Engineer: The target's only tryptophan sits in a loop at the site we're discussing. The protein is a MoaD/ThiS family member from a Bacillota bacterium, and the binder is an antibody Fv, numbered sequentially along its heavy chain (HC) and light chain (LC).

Target: MARIVLHLTLRKHAEEKEIELSLQEPMPLLGFLASRQIPADQVGLVVRNGRWEDKNTCLIHNDDRIELFPFLQGG

Starting design: VH: QVQLVQSGAEVKKPGASVKVSCKASGYSFEYYLYHWVRQAPGQRPEWMGWILPLNGETKYSQKFQDRVNLTRDTSASTVFMELINLRFEDTAIYYCIRHSLYFPWGQGTLVTVSS VL: EIVLTQSPLSLPVTLGQPASISCRSSQDLQLFGFPVDLNWFQQRPGQSPRRLIYKVSNRISGVPDRFSGSGSGTDFTLRISRVEAEDIGVYYCMQLLEGLPTFGQGTRLEIK

Computed backbone of the complex, before any changes:
Amino acid sequence: MARIVLHLTLRKHAEEKEIELSLQEPMPLLGFLASRQIPADQVGLVVRNGRWEDKNTCLIHNDDRIELFPFLQGG
Amino acid sequence: QVQLVQSGAEVKKPGASVKVSCKASGYSFEYYLYHWVRQAPGQRPEWMGWILPLNGETKYSQKFQDRVNLTRDTSASTVFMELINLRFEDTAIYYCIRHSLYFPWGQGTLVTVSS
Amino acid sequence: EIVLTQSPLSLPVTLGQPASISCRSSQDLQLFGFPVDLNWFQQRPGQSPRRLIYKVSNRISGVPDRFSGSGSGTDFTLRISRVEAEDIGVYYCMQLLEGLPTFGQGTRLEIK
């Protein structure tokens, strides 16, 4: 199972902190966000298995841990 | 294995438009991005844009944004690329591509623009 | 825009010998903080391109281990350790930063 973790203000878009996802093949993060009605333009940082990933090209693999953070304005 | 099957070759006059279809096999069609790329003779491949069928979201290359429209029909597992105000320079093979690990390309659709 | 420049554009090789194709980026791809998303595609005569290598050095399942990718910064290489007849075709590098793909010009691999 992939685990998608919503951090900080992104939690307002889902009831659970962690979303579990069973994948037969890798799926685009942008497709997942759309399927859960999470606005992609509010996602600032993507951490996949402890490494930074490009939101626009990231594929979610089964058994991944994906952590999503909002934009941090002003630092 | 995902297969992308495109519509057939087209011959168009300058000023016309063309709409190319790309049907995806398999399940989960709407959760994947689909890119469109063209390759004119002697030129490198050129990205035109992508569409996410689930919500219809698109992103366009700055070069093509005023002339290209990407759409989809989710019930038919099909994406479309429409290019308007065709010029001779638009003669190329047009490809759809699924944004997945294997990054599969359709077989290509030759569009010929001639008077 | 990130421009990818391949060399050579034409690469005649003898069967069984190694081949190397260079892809040079106009910008240092490591400066963006993400894993470098530099890819190699093979287009055999009469076929659509297929992905061989993703993220610099990762082979797609089913791609023979004689294909390898390497590089960092602005310079990337596709190597074929022992060229076989089925390897004839055009090879493209592609980068995917911010979901805005750009391609190299292609390298035609042909047998001497």
């Amino acid at each position: 199972m992939a685990r998608i973790v919503l951090h900080l203000t992104l939690r307002k878009h889902a009831e659970e902190k962690e979303i579990e996802l069973s994948l037969q093949e890798p799926m685009p993060l942008l497709g997942f966000l759309a399927s859960r009605q999470i606005p992609a333009d509010q996602v600032g940082l993507v951490v996949r298995n402890g490494r930074w990933e490009d939101k626009n090209t990231c594929l979610i693999h089964n058994d991944d841990r994906i952590e999503l953070f909002p934009f941090l304005q002003g630092g | 294995q995902v297969q992308l099957v495109q519509s057939g070759a087209e011959v168009k006059k300058p000023g016309a438009s063309v709409k190319v279809s790309c049907k995806a096999s398999g399940y989960s069609f709407e959760y994947y991005l689909y890119h469109w790329v063209r390759q004119a003779p002697g030129q490198r491949p050129e990205w035109m844009g992508w569409i996410l069928p689930l919500n219809g979201e698109t992103k366009y290359s700055q070069k093509f944004q005023d002339r290209v429209n990407l759409t989809r029909d989710t019930s038919a597992s099909t994406v479309f690329m429409e290019l308007i105000n065709l010029r001779f320079e638009d003669t190329a093979i047009y490809y759809c591509i699924r944004h997945s690990l294997y990054f599969p390309w359709g077989q290509g659709t030759l569009v010929t623009v001639s008077s | 825009e990130i421009v990818l420049t391949q060399s050579p554009l034409s690469l005649p090789v003898t069967l069984g010998q190694p081949a190397s194709i260079s892809c040079r980026s106009s910008q240092d791809l490591q400066l963006f903080g993400f894993p470098v998303d530099l890819n190699w595609f093979q287009q055999r005569p009469g076929q659509s391109p297929r992905r061989l290598i993703y993220k610099v050095s990762n082979r797609i399942s089913g791609v023979p281990d004689r294909f390898s990718g390497s590089g960092s910064g602005t310079d990337f290489t596709l190597r074929i350790s022992r060229v076989e007849a089925e390897d004839i075709g055009v090879y493209y590098c592609m980068q995917l930063l911010e979901g805005l793909p750009t391609f190299g010009q292609g390298t035609r691999l042909e047998i001497k």

Analyst: Every structure and outcome here is computed, and none comes from an assay.

Engineer: Hypothetically, would HC L101Y + LC F34R make binding worse or better?

Analyst: Far worse, by prediction. In the starting design, HC L101 rests against target P26, and LC F34 lies along target W52, E53 and D54. The mutant has no reliable pose. Swapping an aromatic ring for a charge beside that tryptophan may be costly, but I can't separate the changes.

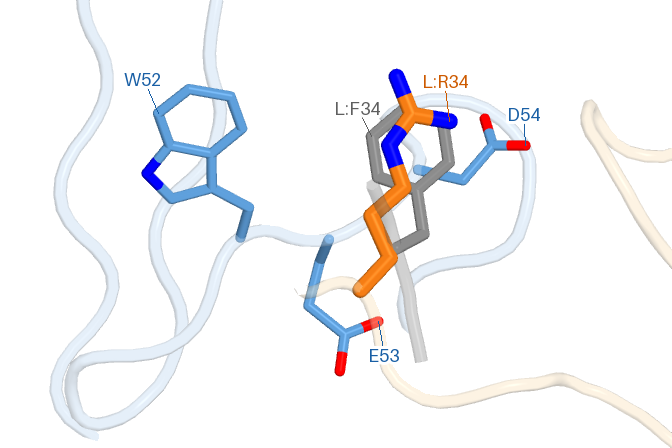
LC F34R beside target W52, E53 and D54, with the old side chain gray, the new one orange and the target's residues blue. Each close-up shows one of several predicted models, with close polar atoms joined by dashes; the text follows the consensus of the predictions, so the two can differ.

Engineer: What would you anticipate from HC Y31T + HC W50V + HC L101W + LC E98A?

Analyst: A large predicted decline. Originally HC Y31 meets target M27 and S35, HC W50 covers target L30, and the LC E98 backbone hydrogen-bonds to target D54. The mutant can't be placed confidently. Shrinking both aromatics may remove useful packing, while tryptophan at HC 101 may crowd target P26.

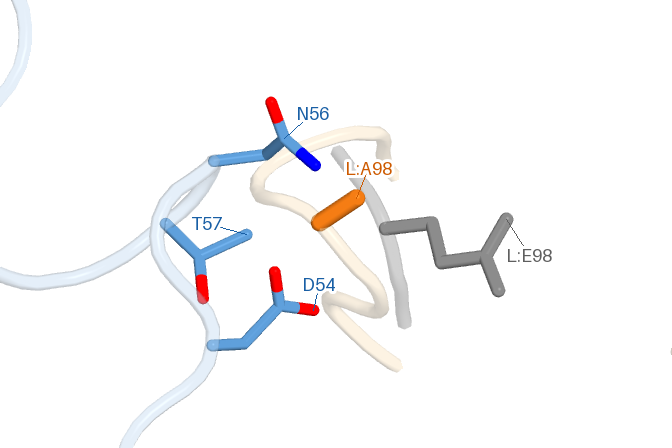
LC E98A near target D54, N56 and T57, with the mutant laid onto the earlier pose.

Engineer: Before I order HC Y31H + HC H99L, does it hurt binding?

Analyst: Yes, predicted binding suffers badly. HC H99 sits against target T57 and hydrogen-bonds to its backbone, a bond leucine's side chain cannot make. That is a plausible cause, though HC 31 also changes and no dependable pose emerges.

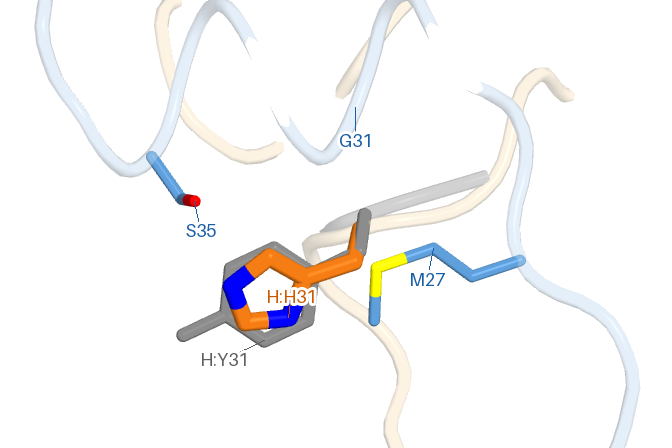
HC Y31H with target M27, G31 and S35.

Engineer: Is HC S28G + HC Y31L + HC L54V + HC H99D better or worse?

Analyst: Far worse in the prediction. HC S28 has no steady contact to lose, while HC L54 touches target helix residues A34 and S35. The mutant's placement is uncertain, but it again replaces both HC Y31 and the histidine that bonds to target T57.

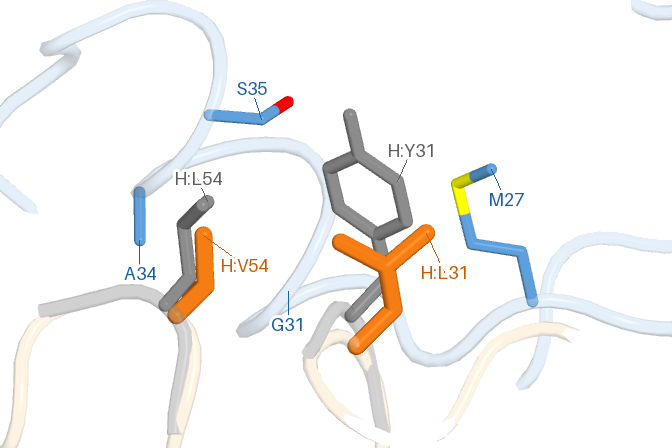
HC Y31L + HC L54V with target M27, G31, A34 and S35.

Engineer: What do you expect from HC N55F + LC F34K + LC P35W + LC K55N?

Analyst: A steep computed decline. HC N55 and LC P35 only graze the target, and both become bulky. The LC F34 ring goes, as does the salt bridge from LC K55 to target E53. Any relief of that lysine's repulsion with target R48 seems insufficient, though there is no trustworthy pose to inspect.

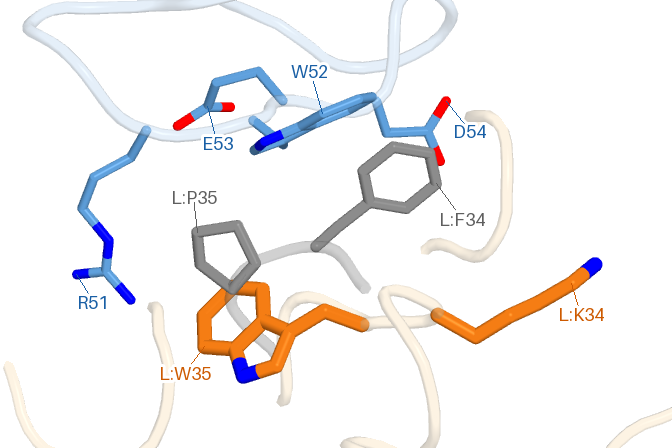
LC P35W + LC F34K near target R51, W52, E53 and D54, laid onto the earlier pose.

Engineer: Would HC L33M + LC L96N hurt?

Analyst: No, it's predicted to help, and it becomes the current lead. HC M33 keeps the contact with target L30 and also reaches P28, plausibly because methionine is longer and more flexible. LC N96 settles against target T57, which leucine only brushes, and HC L101 gains target L59. Either change could be responsible.

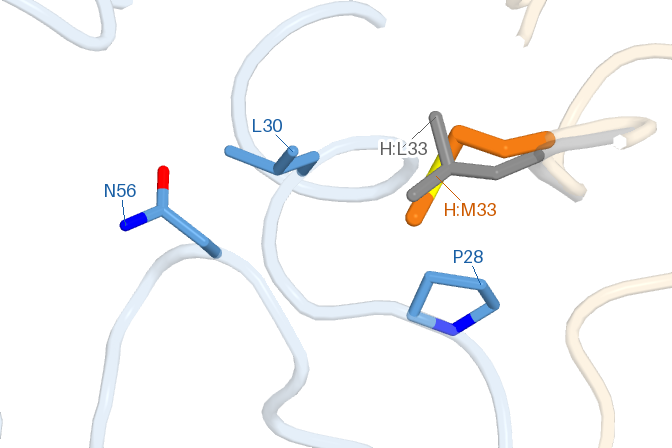
HC L33M with target P28, L30 and N56.

Engineer: On that lead, is HC L101A + LC F34G worse or better?

Analyst: Worse, as modelled. HC A101 loses target P26 and scarcely reaches L59. LC G34 keeps only a glancing contact with target W52. HC Y32 picks up packing against target P26, but apparently too little to replace the lost hydrophobic surface.

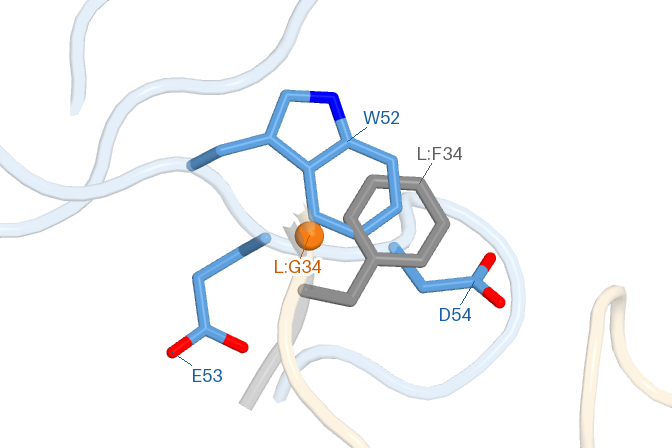
LC F34G with target W52, E53 and D54.

Engineer: What would you anticipate from HC S28G + HC Y31L + HC L54V + LC D37N?

Analyst: A predicted improvement, so all four changes join the current lead. LC N37 hydrogen-bonds to target T57, which the aspartate hardly contacts. HC L31 keeps target M27 but loses S35, HC V54 keeps target A34 and S35, and HC G28 has no steady contact. Hydrogen bonds from HC Y27 to target Q24 and HC Y32 to target E25 disappear.

The new bond may explain the gain, but it isn't isolated. These same HC changes fare badly alongside HC H99D, which casts suspicion on losing the histidine, although the backgrounds differ.

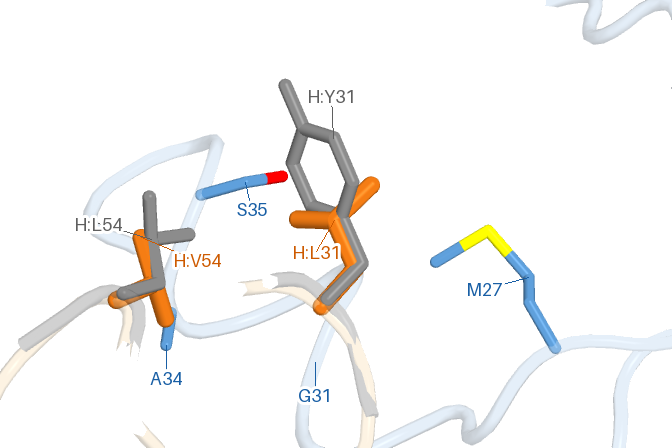
HC Y31L + HC L54V beside target M27, G31, A34 and S35.

Engineer: Before HC L31Y + HC L52W + LC N37Y + LC G99L goes on the order sheet, does it hurt?

Analyst: Yes, expected binding drops sharply. In the lead, HC L52 fits against target L30 and G31, and LC G99 skims target D54, N56 and T57. Every change adds bulk, and the LC N37 amide is lost. Crowding is my inference, since the mutant has no convincing pose.

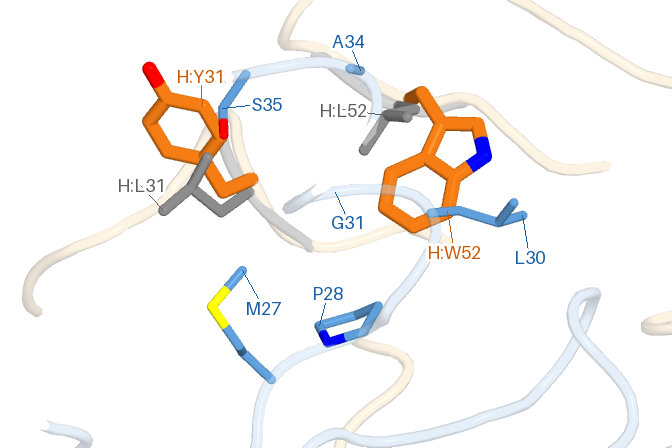
HC L31Y + HC L52W near target M27, L30, G31 and S35, laid onto the earlier pose.

Engineer: Would HC M33L + LC F34L be better or worse?

Analyst: Worse, by prediction. HC L33 holds target L30 but gives up P28, consistent with methionine's reach mattering. LC L34 still meets target W52, E53 and D54, though perhaps less snugly than a flat ring. Either change may carry the cost.

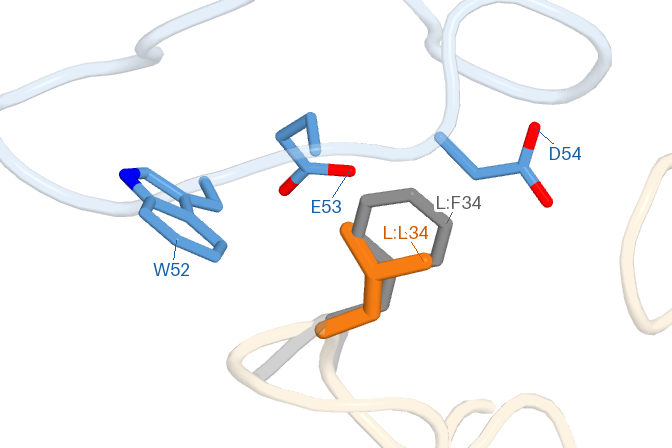
LC F34L with target W52, E53 and D54.

Engineer: What outcome do you expect for LC N96R + LC L97I?

Analyst: A large decline in modelled binding. LC R96 still contacts target T57, and LC I97 loses only a faint touch on target D54. Those contacts don't explain so large a drop.

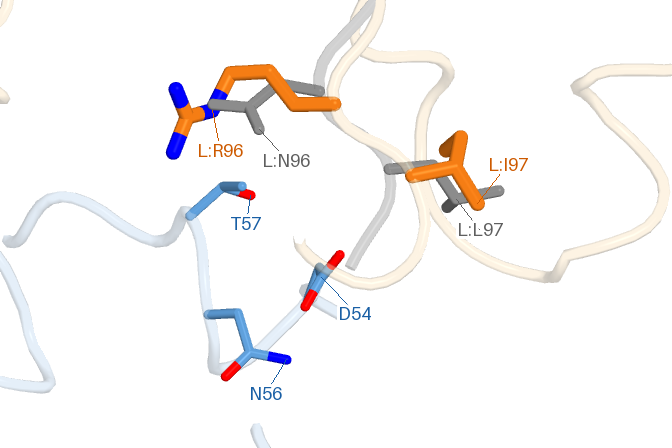
LC N96R + LC L97I with target D54, N56 and T57.

Engineer: Does HC Y32M + LC F34R + LC N37Y + LC L97R hurt binding?

Analyst: Yes, it's predicted to suffer. HC M32 retains target M27 and P28 but loses tyrosine's hydrogen bond to the target P26 backbone. LC R34 keeps only target W52, and LC R97 stays marginal. LC Y37 trades the bond to target T57 for bonds to target E53 and the D54 backbone, while the LC N96 and LC G99 backbones gain bonds to target T57. However, HC L52 loses target G31 and HC L101 loses target L59. The added hydrogen bonds apparently don't repay the losses.

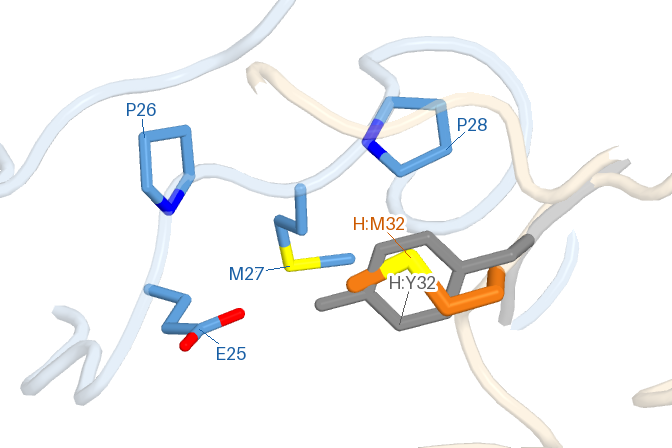
HC Y32M with target E25, P26, M27 and P28.

Engineer: Hypothetically, is LC F34Y + LC E98L worse or better?

Analyst: Neither, as computed, so the lead stays. LC Y34 preserves the ring's contacts with target W52, E53 and D54. LC L98 still bonds to target D54 through its backbone, which needs no glutamate. Extra hydrogen bonds, from HC Y32 to target E25 and the LC G33 backbone to target R51, bring no evident benefit.

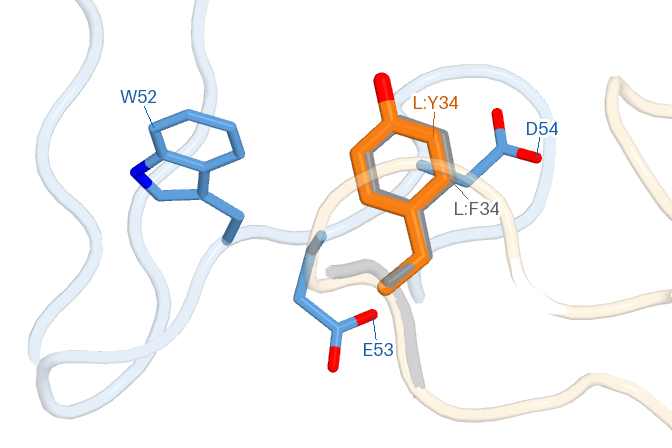
LC F34Y with target W52, E53 and D54.

Engineer: What would you anticipate from HC Y27R + HC Y32W + HC L52R + LC G99D?

Analyst: A large predicted decline, with a different pose. HC R27 loses a slight contact with target Q24. HC W32 lacks the bond to target P26 and lies against target P28 and L59. HC R52 leaves target L30 and G31 for A40. Both it and LC D99 bond to target N56, but each approaches a like charge, target K55 and D54 respectively. Repulsion and displaced packing may both contribute.

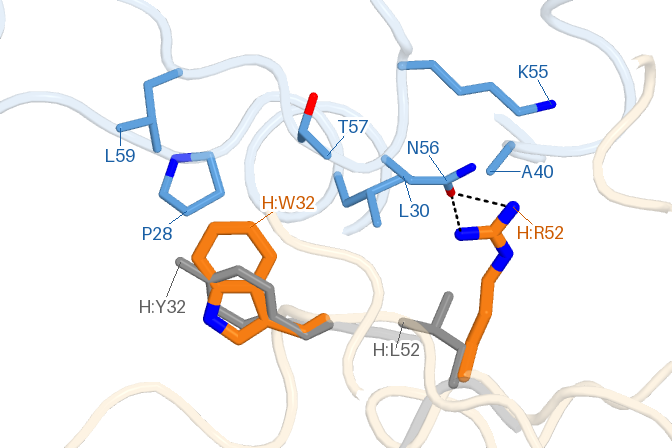
HC Y32W + HC L52R near target P28, A40, K55, N56 and L59, with the old binder laid onto the new pose.

Engineer: Before I order HC L31W + HC H99S + LC N37Y + LC N96S, does it hurt?

Analyst: Yes, severely, according to the prediction. In the lead, HC H99, LC N37 and LC N96 all converge on target T57. Replacing them together probably disrupts that polar cluster, and tryptophan may fit poorly by target M27. With no credible pose, both ideas remain inferences.

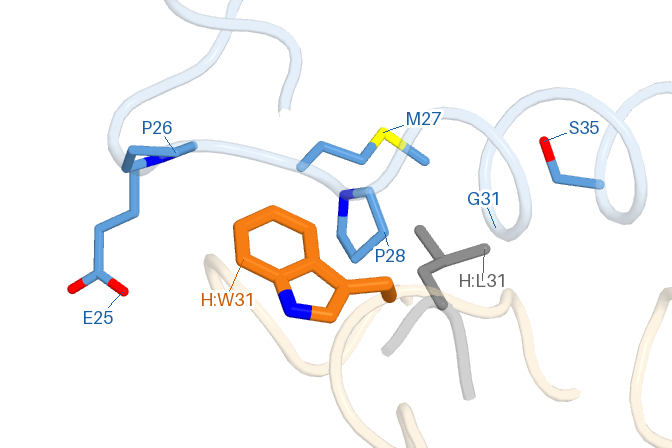
HC L31W with target E25, P26, M27, P28, G31 and S35.

Engineer: Would HC K59Q + LC E98Y be worse or better?

Analyst: Neither, as predicted binding is about the same, and the lead stays. HC Q59 gives up only a passing contact with target N56. LC Y98 keeps the backbone bond to target D54, again suggesting that this side chain matters little.

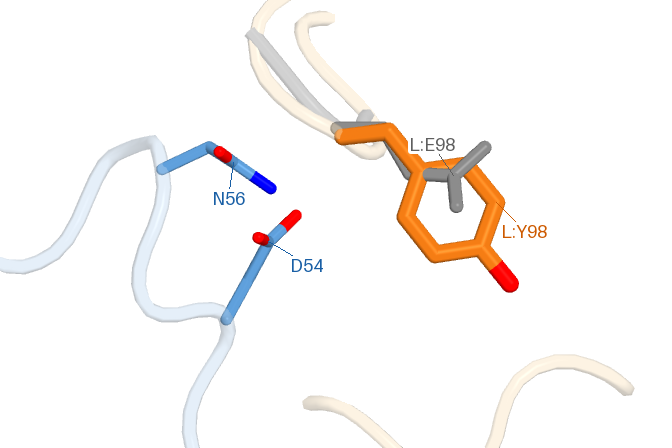
LC E98Y with target D54 and N56.

Engineer: Which design comes out best overall?

Analyst: The current lead, carrying HC S28G + HC Y31L + HC L33M + HC L54V + LC D37N + LC L96N. Its predicted binding is far better than the starting design's, and its interface is confidently modelled.

Final design: VH: QVQLVQSGAEVKKPGASVKVSCKASGYGFELYMYHWVRQAPGQRPEWMGWILPVNGETKYSQKFQDRVNLTRDTSASTVFMELINLRFEDTAIYYCIRHSLYFPWGQGTLVTVSS VL: EIVLTQSPLSLPVTLGQPASISCRSSQDLQLFGFPVNLNWFQQRPGQSPRRLIYKVSNRISGVPDRFSGSGSGTDFTLRISRVEAEDIGVYYCMQNLEGLPTFGQGTRLEIK

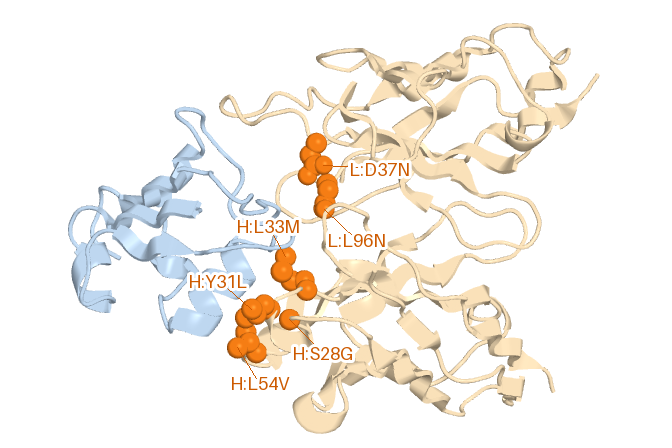
The whole final complex, with the target pale blue, the binder pale orange and side chains that differ from the start as orange spheres.

Engineer: So what does this target want from a binder?

Analyst: The predictions favor well-fitted hydrophobic side chains over target P26 to S35. HC Y32 supplies a ring and a hydrogen bond to the target backbone, HC M33 spans target P28 and L30, and HC L101 bridges target P26 and L59. HC L31, W50, L52 and V54 complete that surface.

Around target T57 they favor compact polar groups: HC H99, LC N37 and LC N96. At target W52 they favor phenylalanine or tyrosine at LC 34, alongside LC F32, with LC K55 pairing with target E53. LC 98 works through its backbone and tolerates quite different side chains.

They disfavor replacing HC H99 or HC Y32, stripping the ring from LC 34, resizing HC L101, and adding bulk or charge at HC 52 or around target T57. Because every mutant combines changes, these preferences for individual positions remain inferences.